Researcher: The target is a bacterial carrier domain-containing protein: MDEFLTEMSEILEEDVTMSDELGRFESWDSLASLSVMAMADSKFGVRIGPQELNPAMTLDQLYTLIRSKKAS

The starting binder is a nanobody: EVQLVESGGGLVQAGGSLRLSCAASGFTEPIDIFDWYRQAPGKQRVVVASISRLGSTVYSNSVKGRFTISRDNAKNTVYLQMNSLKPEDTAVYYCAADLDTEYFASLVAYWGQGTQVTVSS

This is the structural model for those sequences.
Amino acid sequence: MDEFLTEMSEILEEDVTMSDELGRFESWDSLASLSVMAMADSKFGVRIGPQELNPAMTLDQLYTLIRSKKAS
Amino acid sequence: EVQLVESGGGLVQAGGSLRLSCAASGFTEPIDIFDWYRQAPGKQRVVVASISRLGSTVYSNSVKGRFTISRDNAKNTVYLQMNSLKPEDTAVYYCAADLDTEYFASLVAYWGQGTQVTVSS
């Protein structure tokens, strides 16, 4: 969890909390969404498609999505 | 000793409902993610639903709108309410718990024994 918040803070260029919605960040754009997908792949070994991201998601919802795919 | 124990499986008619429970015991750290998996005969085990400690949920498309995952953090227990059951939901259902926040340390930390759900037409 702390590692995830650190990565998201770097992508979004500010401090973040699990309750924050992606769309509330001025930095949330198509480049940020690509960075999230790349981070999921490189750090968690999971593939997130662009259709799985939306501005209404909280960081906790995104984290849960990533973790649900990590299991096999 | 760490245990996950599922209960609530059984035989049910199509269109019926079942509620699965999974009690976790022996854990010294809070469980971060609970998951429900299922394995149909001759198929790979697949994730059905997941829930975070803060209550965010993820569902597979095949169960969205019919199944509801919930958890009681005080009881260290996760539930799966299964409504509008179909014969294709027939499987062994497994509870899983993940304590690991490291990037690649483990895919799933702990598994239950499984509980059979059979949906007849």
């Amino acid at each position: 969890m702390d590692e995830f918040l650190t990565e998201m803070s770097e992508i979004l260029e500010e401090d973040v909390t699990m309750s924050d919605e992606l769309g509330r960040f001025e930095s949330w754009d198509s480049l940020a969404s690509l960075s999230v997908m790349a981070m999921a792949d490189s750090k968690f070994g999971v593939r997130i498609g662009p259709q799985e991201l939306n501005p209404a998601m909280t960081l906790d919802q995104l984290y849960t999505l990533i973790r649900s795919k990590k299991a096999s | 000793e760490v245990q996950l124990v599922e209960s609530g499986g059984g035989l049910v008619q199509a269109g019926g409902s079942l509620r699965l429970s999974c009690a976790a015991s022996g854990f010294t750290e809070p469980i971060d993610i609970f998951d429900w998996y299922r394995q149909a005969p001759g198929k790979q085990r697949v994730v059905v639903a997941s829930i975070s400690r803060l209550g965010s949920t993820v569902y597979s498309n095949s169960v969205k709108g019919r199944f509801t995952i919930s958890r009681d953090n005080a009881k260290n227990t996760v539930y799966l309410q299964m409504n509008s059951l179909k014969p294709e939901d027939t499987a062994v259902y497994y509870c899983a718990a993940d304590l690991d926040t490291e990037y690649f340390a483990s895919l799933v930390a702990y598994w239950g024994q499984g509980t059979q759900v059979t949906v007849s037409s």

Where do they meet?

Modeller: Mostly on the target's helices. Numbering each chain sequentially, binder Asp32 and Asp98 form salt bridges with target Arg67. The binder's CDR2 loop lies over target Asp60 and Thr64, while CDR3 reaches target Glu3, Phe44 and Lys70. All structures and binding effects here are predictions; none of these binders has been made or assayed.

Researcher: What does Ser56→Lys + Asp98→Trp do to the binder?

Modeller: Ser56 hydrogen-bonds to target Asp60, and Asp98 pairs with target Arg67. Predicted affinity decreases sharply, so the starting design remains the incumbent, the best so far. No reliable pose emerges. Replacing two polar contacts with bulkier groups may be the cause, but neither edit is isolated.

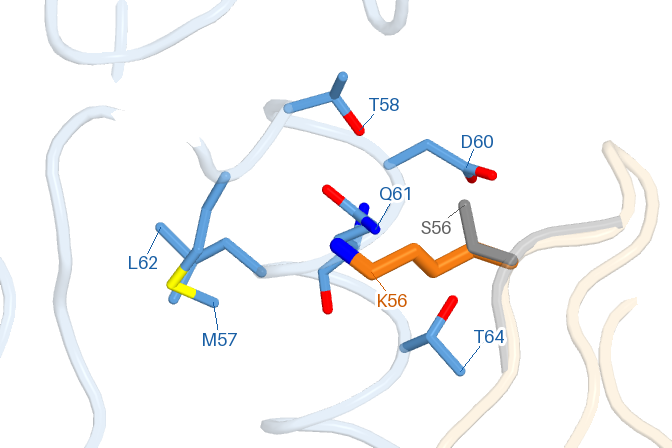
Ser56→Lys laid onto the earlier pose near target Asp60, Gln61 and Thr64, with the old side chain gray, the new one orange and target residues blue. Only one of the repeated predictions is pictured each time, with dashes for its possible hydrogen bonds; the description keeps to bonds found in a majority of the models.

Researcher: And Ile33→Phe + Glu102→Asp + Leu107→Glu?

Modeller: Ile33 rests on target Arg67, Glu102 grazes target Glu3 and Lys70, and Leu107 contacts target Lys70 and Ala71. Predicted affinity increases, and this mutant becomes the incumbent. In a shifted pose, Phe33 spans target Tyr63, Thr64 and Arg67, Asp102 skims Glu3, and Glu107 has no stable partner. Binder Asp35 takes over Asp32's salt bridge. The ring's broader coverage plausibly helps, though the three edits come together.

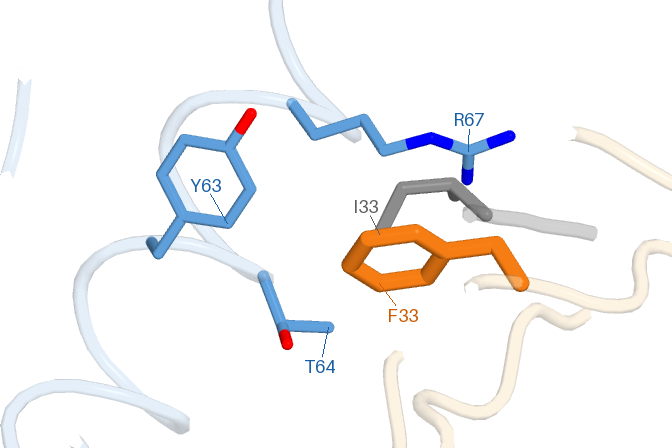
Ile33→Phe beside target Tyr63, Thr64 and Arg67.

Researcher: What about Phe104→Leu?

Modeller: Phe104 now lies against target Phe44, Tyr63, Ile66, Arg67 and Lys70. Predicted affinity is about unchanged, and the incumbent stays. Leu104 only brushes target Glu3; the contacts do not explain why losing so much packing costs so little.

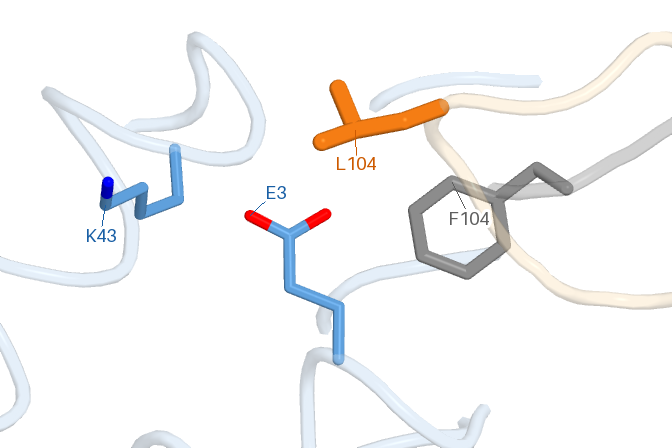
Phe104→Leu near target Glu3 and Lys43, with the old binder laid onto the new pose.

Researcher: How does Ser50→Arg + Tyr103→Phe fare?

Modeller: Ser50 just reaches target Arg67, and Tyr103 leans on target Phe44. There is a large decrease in predicted affinity, so both edits are dropped. The mutant cannot be placed with confidence. A new arginine could crowd and repel target Arg67, though the lost tyrosine hydroxyl may also matter.

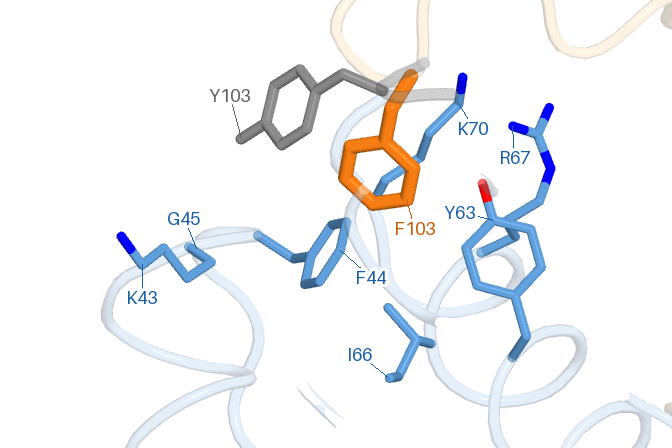
Tyr103→Phe with target Phe44, Tyr63 and Arg67.

Researcher: What happens with Asp102→Lys?

Modeller: Asp102 has only a glancing contact with target Glu3. Predicted affinity holds about level, and Asp102 stays. Lys102 makes a backbone-to-backbone hydrogen bond with target Met1, which needs no particular side chain. Charge here seems to matter little.

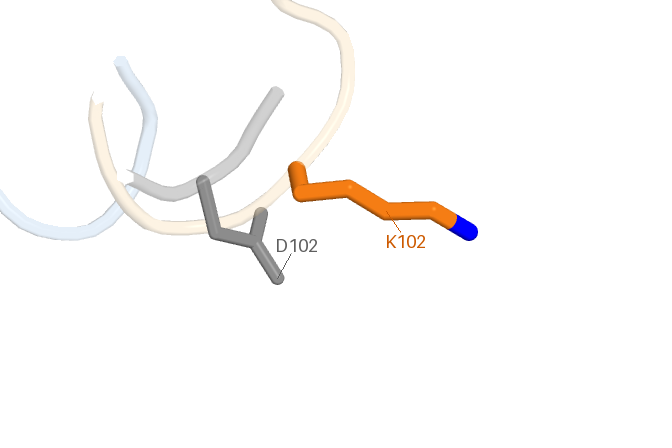
The binder's Asp102→Lys edit.

Researcher: And Thr57→Lys?

Modeller: Thr57 grazes target Thor64's edge of the site. Predicted affinity hardly moves, leaving the incumbent in place. Lys57 finds no lasting contact, probably because this position offers little access to the target.

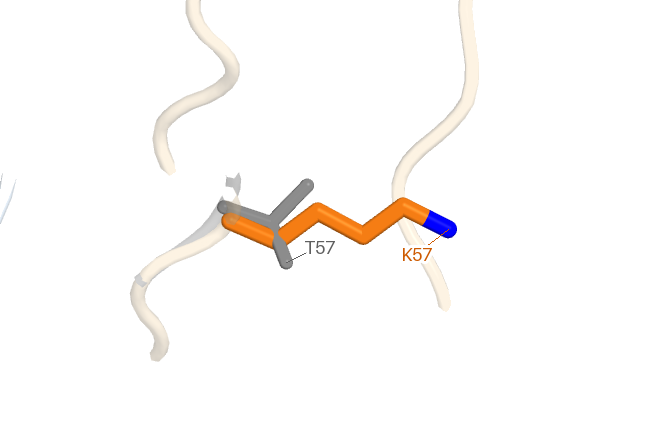
The binder's Thr57→Lys edit.

Researcher: What does Phe33→Ser do?

Modeller: Phe33 covers target Tyr63, Thr64 and Arg67. Predicted affinity decreases greatly, and Phe33 is retained. The mutant has no dependable pose. A small polar serine presumably cannot replace a ring that buries surface against a tyrosine and the long arginine side chain.

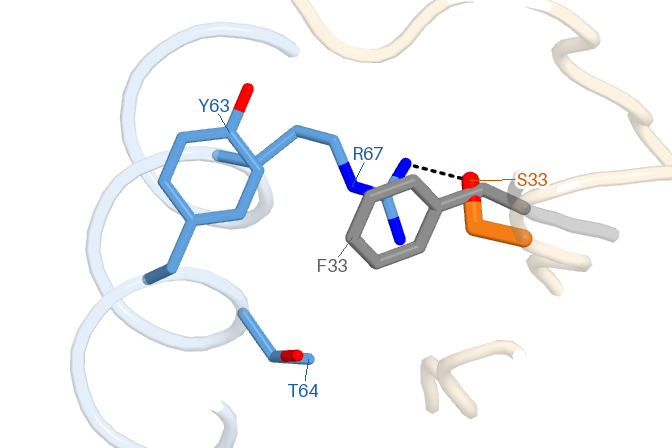
Phe33→Ser beside target Tyr63, Thr64 and Arg67.

Researcher: How about Asp32→Glu?

Modeller: Asp32 has no stable target contact in the incumbent. Predicted affinity increases, and Glu32 is carried forward. It rests against target Met1, while binder Phe104 loses contact with target Ile66 and Arg67. Since the charge is the same, the extra methylene's reach is the likely benefit.

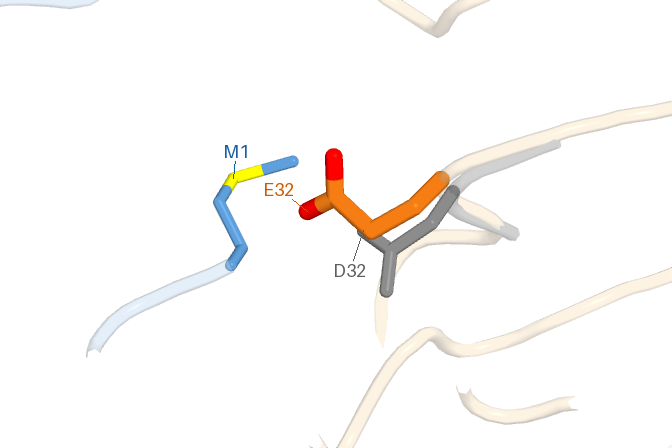
Asp32→Glu beside target Met1.

Researcher: And Asp98→Glu + Tyr103→Ser + Glu107→Gln?

Modeller: Asp98 nestles against target Arg67 in a salt bridge, Tyr103 contacts target Phe44, and Glu107 has no regular partner. Predicted affinity decreases steeply; the incumbent stands. Glu98 keeps the bridge, Ser103 skims target Glu3, and Gln107 meets Arg67. Binder Asp35 loses its bridge, and Glu32 approaches the like charge of target Asp60. Poorer charge pairing may be responsible, but no single edit can be blamed.

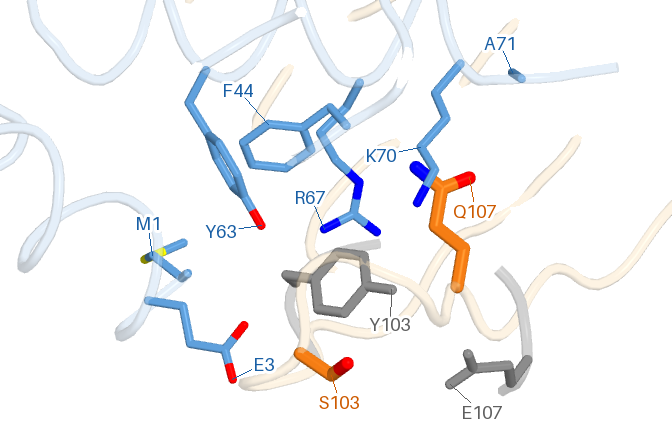
Tyr103→Ser + Glu107→Gln with target Glu3, Phe44 and Arg67.

Researcher: What about Phe33→Ile + Asp102→Glu + Glu107→Leu?

Modeller: Phe33 spans target Tyr63, Thr64 and Arg67; the other two lack steady contacts. Restoring these starting residues decreases predicted affinity sharply, so the mutant is set aside. The pose shifts: Ile33 misses Tyr63, Glu102 grazes Arg67, and Leu107 lies on target Arg67 and Lys70. Binder Asp35's bridge disappears, as does Ser56's bond to the target Gln61 backbone. The incumbent's trio apparently supports those neighbouring contacts.

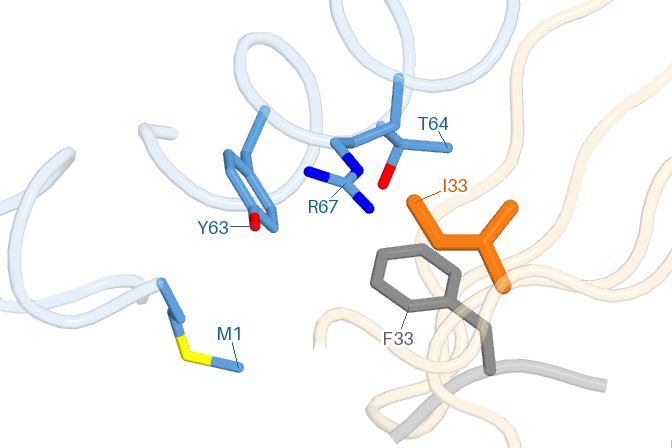
Phe33→Ile with target Tyr63, Thr64 and Arg67.

Researcher: What comes of Gly55→Phe?

Modeller: Gly55 lightly touches target Asp60. Predicted affinity is much the same, and glycine stays. Phe55 makes equally little contact, suggesting there is room for a ring but nothing for it to cover.

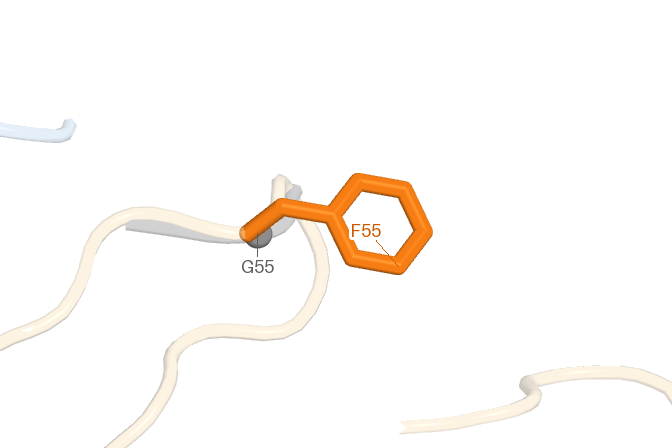
The binder's Gly55→Phe edit.

Researcher: And Glu29→Ser + Glu32→Asp + Asp98→Ser?

Modeller: Glu29 has no steady partner, Glu32 contacts target Met1, and Asp98 pairs with target Arg67. Predicted affinity decreases, and none is kept. Ser29 and Asp32 hold no target contact, while Ser98 hydrogen-bonds to Arg67. Trading a salt bridge for a neutral bond and giving up Met1 could both contribute.

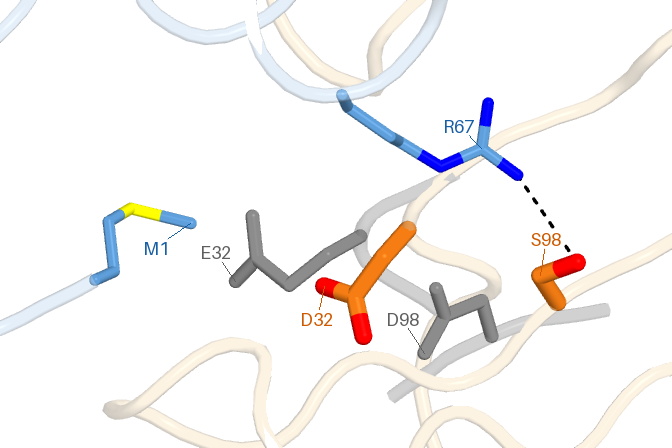
Asp98→Ser + Glu32→Asp with target Met1 and Arg67.

Researcher: How does Phe33→Lys fare?

Modeller: The ring sits across target Tyr63, Thr64 and Arg67. A large decrease in predicted affinity leaves the incumbent in place. Lys33 contacts only Arg67, which loses its bridge to binder Asp35 and gains one to Asp100. A flexible positive chain is probably a poor substitute for a flat ring beside arginine.

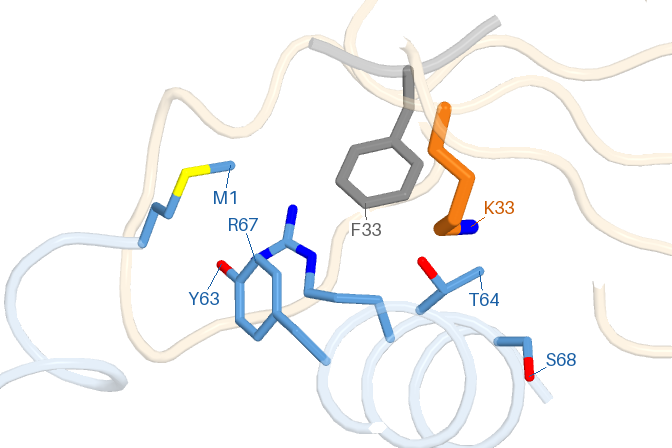
Phe33→Lys with target Tyr63, Thr64 and Arg67.

Researcher: What about Glu32→Met + Phe33→Glu + Val58→Thr?

Modeller: Glu32 touches target Met1, Phe33 covers the same patch as before, and Val58 rests on target Thr64 and Ser68. Predicted affinity decreases greatly, and the edits are discarded. The binder docks differently, with Met32 unengaged and Thr58 over target Met1, Met18, Asp60 and Tyr63. Glu33 hydrogen-bonds to target Met1 and Tyr63 and pairs with Arg67. These new bonds apparently cannot make up for the lost arrangement.

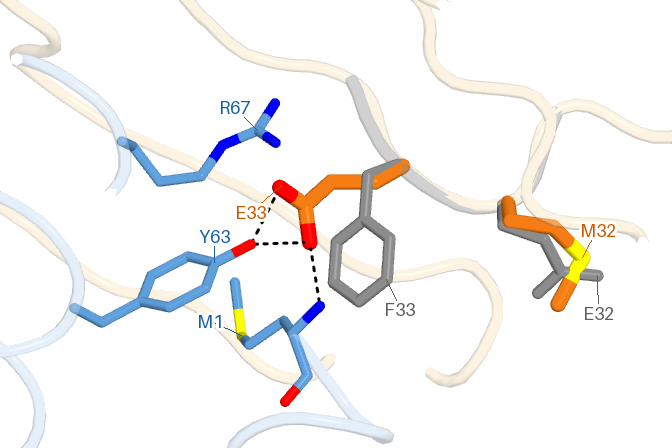
Phe33→Glu + Glu32→Met near target Met1, Tyr63 and Arg67, with the old binder laid onto the new pose.

Researcher: And Phe33→Pro + Asp35→Trp?

Modeller: Both old residues engage target Arg67, Phe33 by packing and Asp35 by charge. Predicted affinity decreases sharply, so both stay. No trustworthy pose results. Removing the ring and the acid together likely dismantles the arginine's surroundings, and proline may also distort the loop.

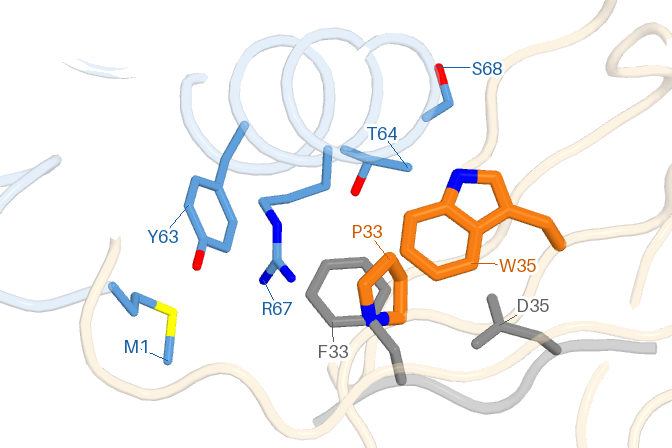
Phe33→Pro + Asp35→Trp with target Tyr63, Thr64 and Arg67.

Researcher: What does Asp100→Val do?

Modeller: Asp100 lies against target Tyr63 and hydrogen-bonds to it. Predicted affinity shows no real change, and Asp100 remains. Val100 only brushes target Met1 and Tyr63. Perhaps the bond does little more than repay the cost of taking water away from aspartate.

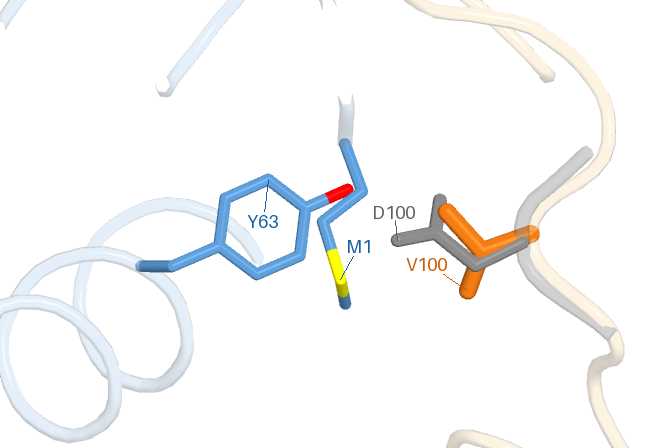
Asp100→Val beside target Met1 and Tyr63.

Researcher: How about Val58→Gln + Tyr103→Ser?

Modeller: Val58 contacts target Thr64 and Ser68, and Tyr103 target Phe44. Predicted affinity increases, making this mutant the incumbent. Gln58 adds contact with target Leu65. Ser103 tucks against target Phe44 and Tyr63, hydrogen-bonding to the backbone of target Met1, Glu3 and Phe4 and to Glu3's side chain. Binder Asp100 also bonds to Met1, and Val47 meets target Ala71. Serine's small size may let the loop approach the target's N-terminus. Yet it forms no such network in the earlier mutant with Glu98 and Gln107, so context seems to matter, and Gln58 may share the credit.

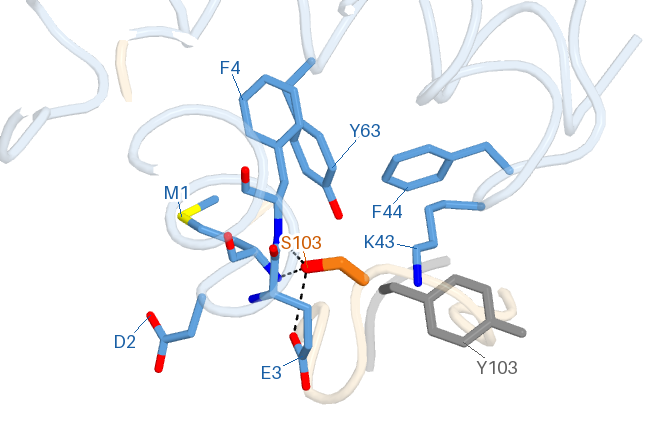
Tyr103→Ser with target Met1, Glu3, Phe4 and Phe44.

Researcher: And Phe104→Lys?

Modeller: Phe104 now rests on target Glu3, Glu7, Lys43 and Phe44, with its backbone bonded to target Lys70. Predicted affinity decreases, so Phe104 stays. Lys104 keeps only the backbone bond, and binder Ser103 loses part of its network. Since leucine is tolerated in an earlier incumbent, nonpolar character may matter more than the ring itself.

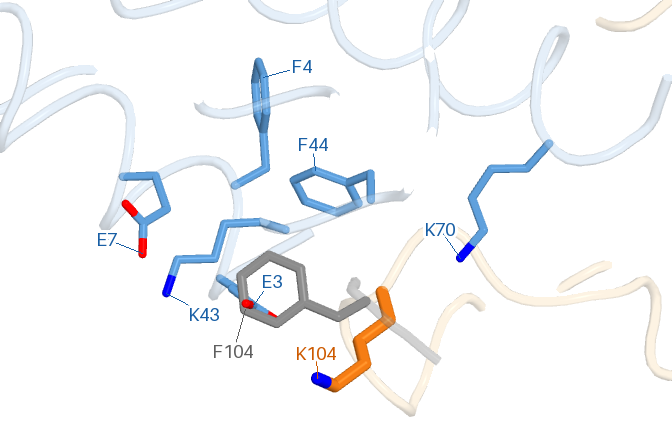
Phe104→Lys with target Glu3, Glu7, Lys43, Phe44 and Lys70.

Researcher: What about Leu54→Gln + Thr57→Ile + Ala105→Leu?

Modeller: Leu54 lies against target Met18 and Asp60, while Thr57 and Ala105 graze target Thr64 and Lys70 respectively. Predicted affinity decreases steeply, and the incumbent holds. Gln54 loses Met18, the other two remain peripheral, and binder Ser103 lets go of target Met1. Losing the hydrophobic leucine–methionine contact is a plausible cause, though not an isolated one.

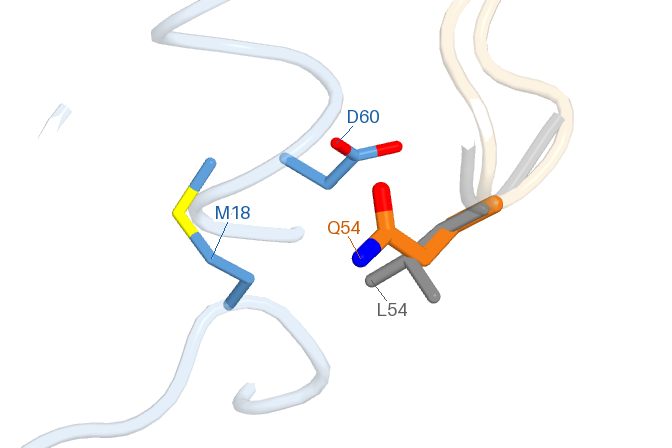
Leu54→Gln beside target Met18 and Asp60.

Researcher: Which design is best overall?

Modeller: The incumbent, carrying Asp32→Glu + Ile33→Phe + Val58→Gln + Glu102→Asp + Tyr103→Ser + Leu107→Glu. Its predicted affinity is far above the start's, and its interface is modelled with confidence. Its sequence is: EVQLVESGGGLVQAGGSLRLSCAASGFTEPIEFFDWYRQAPGKQRVVVASISRLGSTQYSNSVKGRFTISRDNAKNTVYLQMNSLKPEDTAVYYCAADLDTDSFASEVAYWGQGTQVTVSS

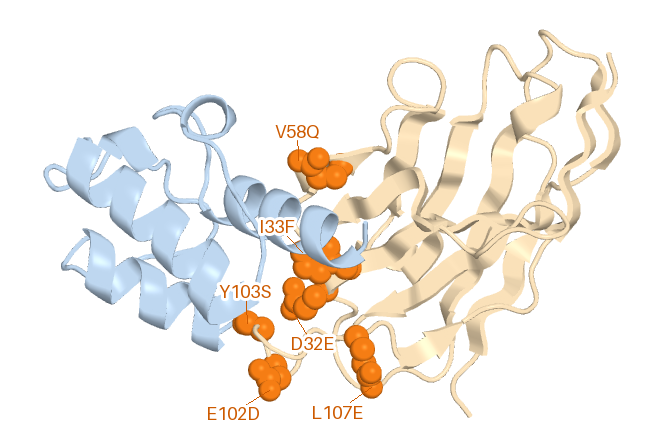
The final complex, with the target pale blue, the binder pale orange and side chains that differ from the start as orange spheres.

Researcher: So what does this target want from a binder?

Modeller: The predictions favor an aromatic ring at binder position 33, across target Tyr63, Thr64 and Arg67, with short acids at 35 and 98 pairing with that arginine. In CDR2, the favored design keeps Ser52 and Ser56 bonded to target Asp60 and hydrophobic Leu54 against target Met18. Near the target's N-terminus, the predictions favor glutamate's reach at binder position 32, a nonpolar side chain at 104, and a small hydrogen-bonding serine at 103, at least alongside Gln58.

Binder positions 55, 57, 100 and 102 tolerate the single edits tried, without predicted gain. The clearest things to avoid are a small polar or charged residue at 33 and lysine at 104. Combined edits also argue against bulky replacements at 35, 50 and 98, around target Arg67.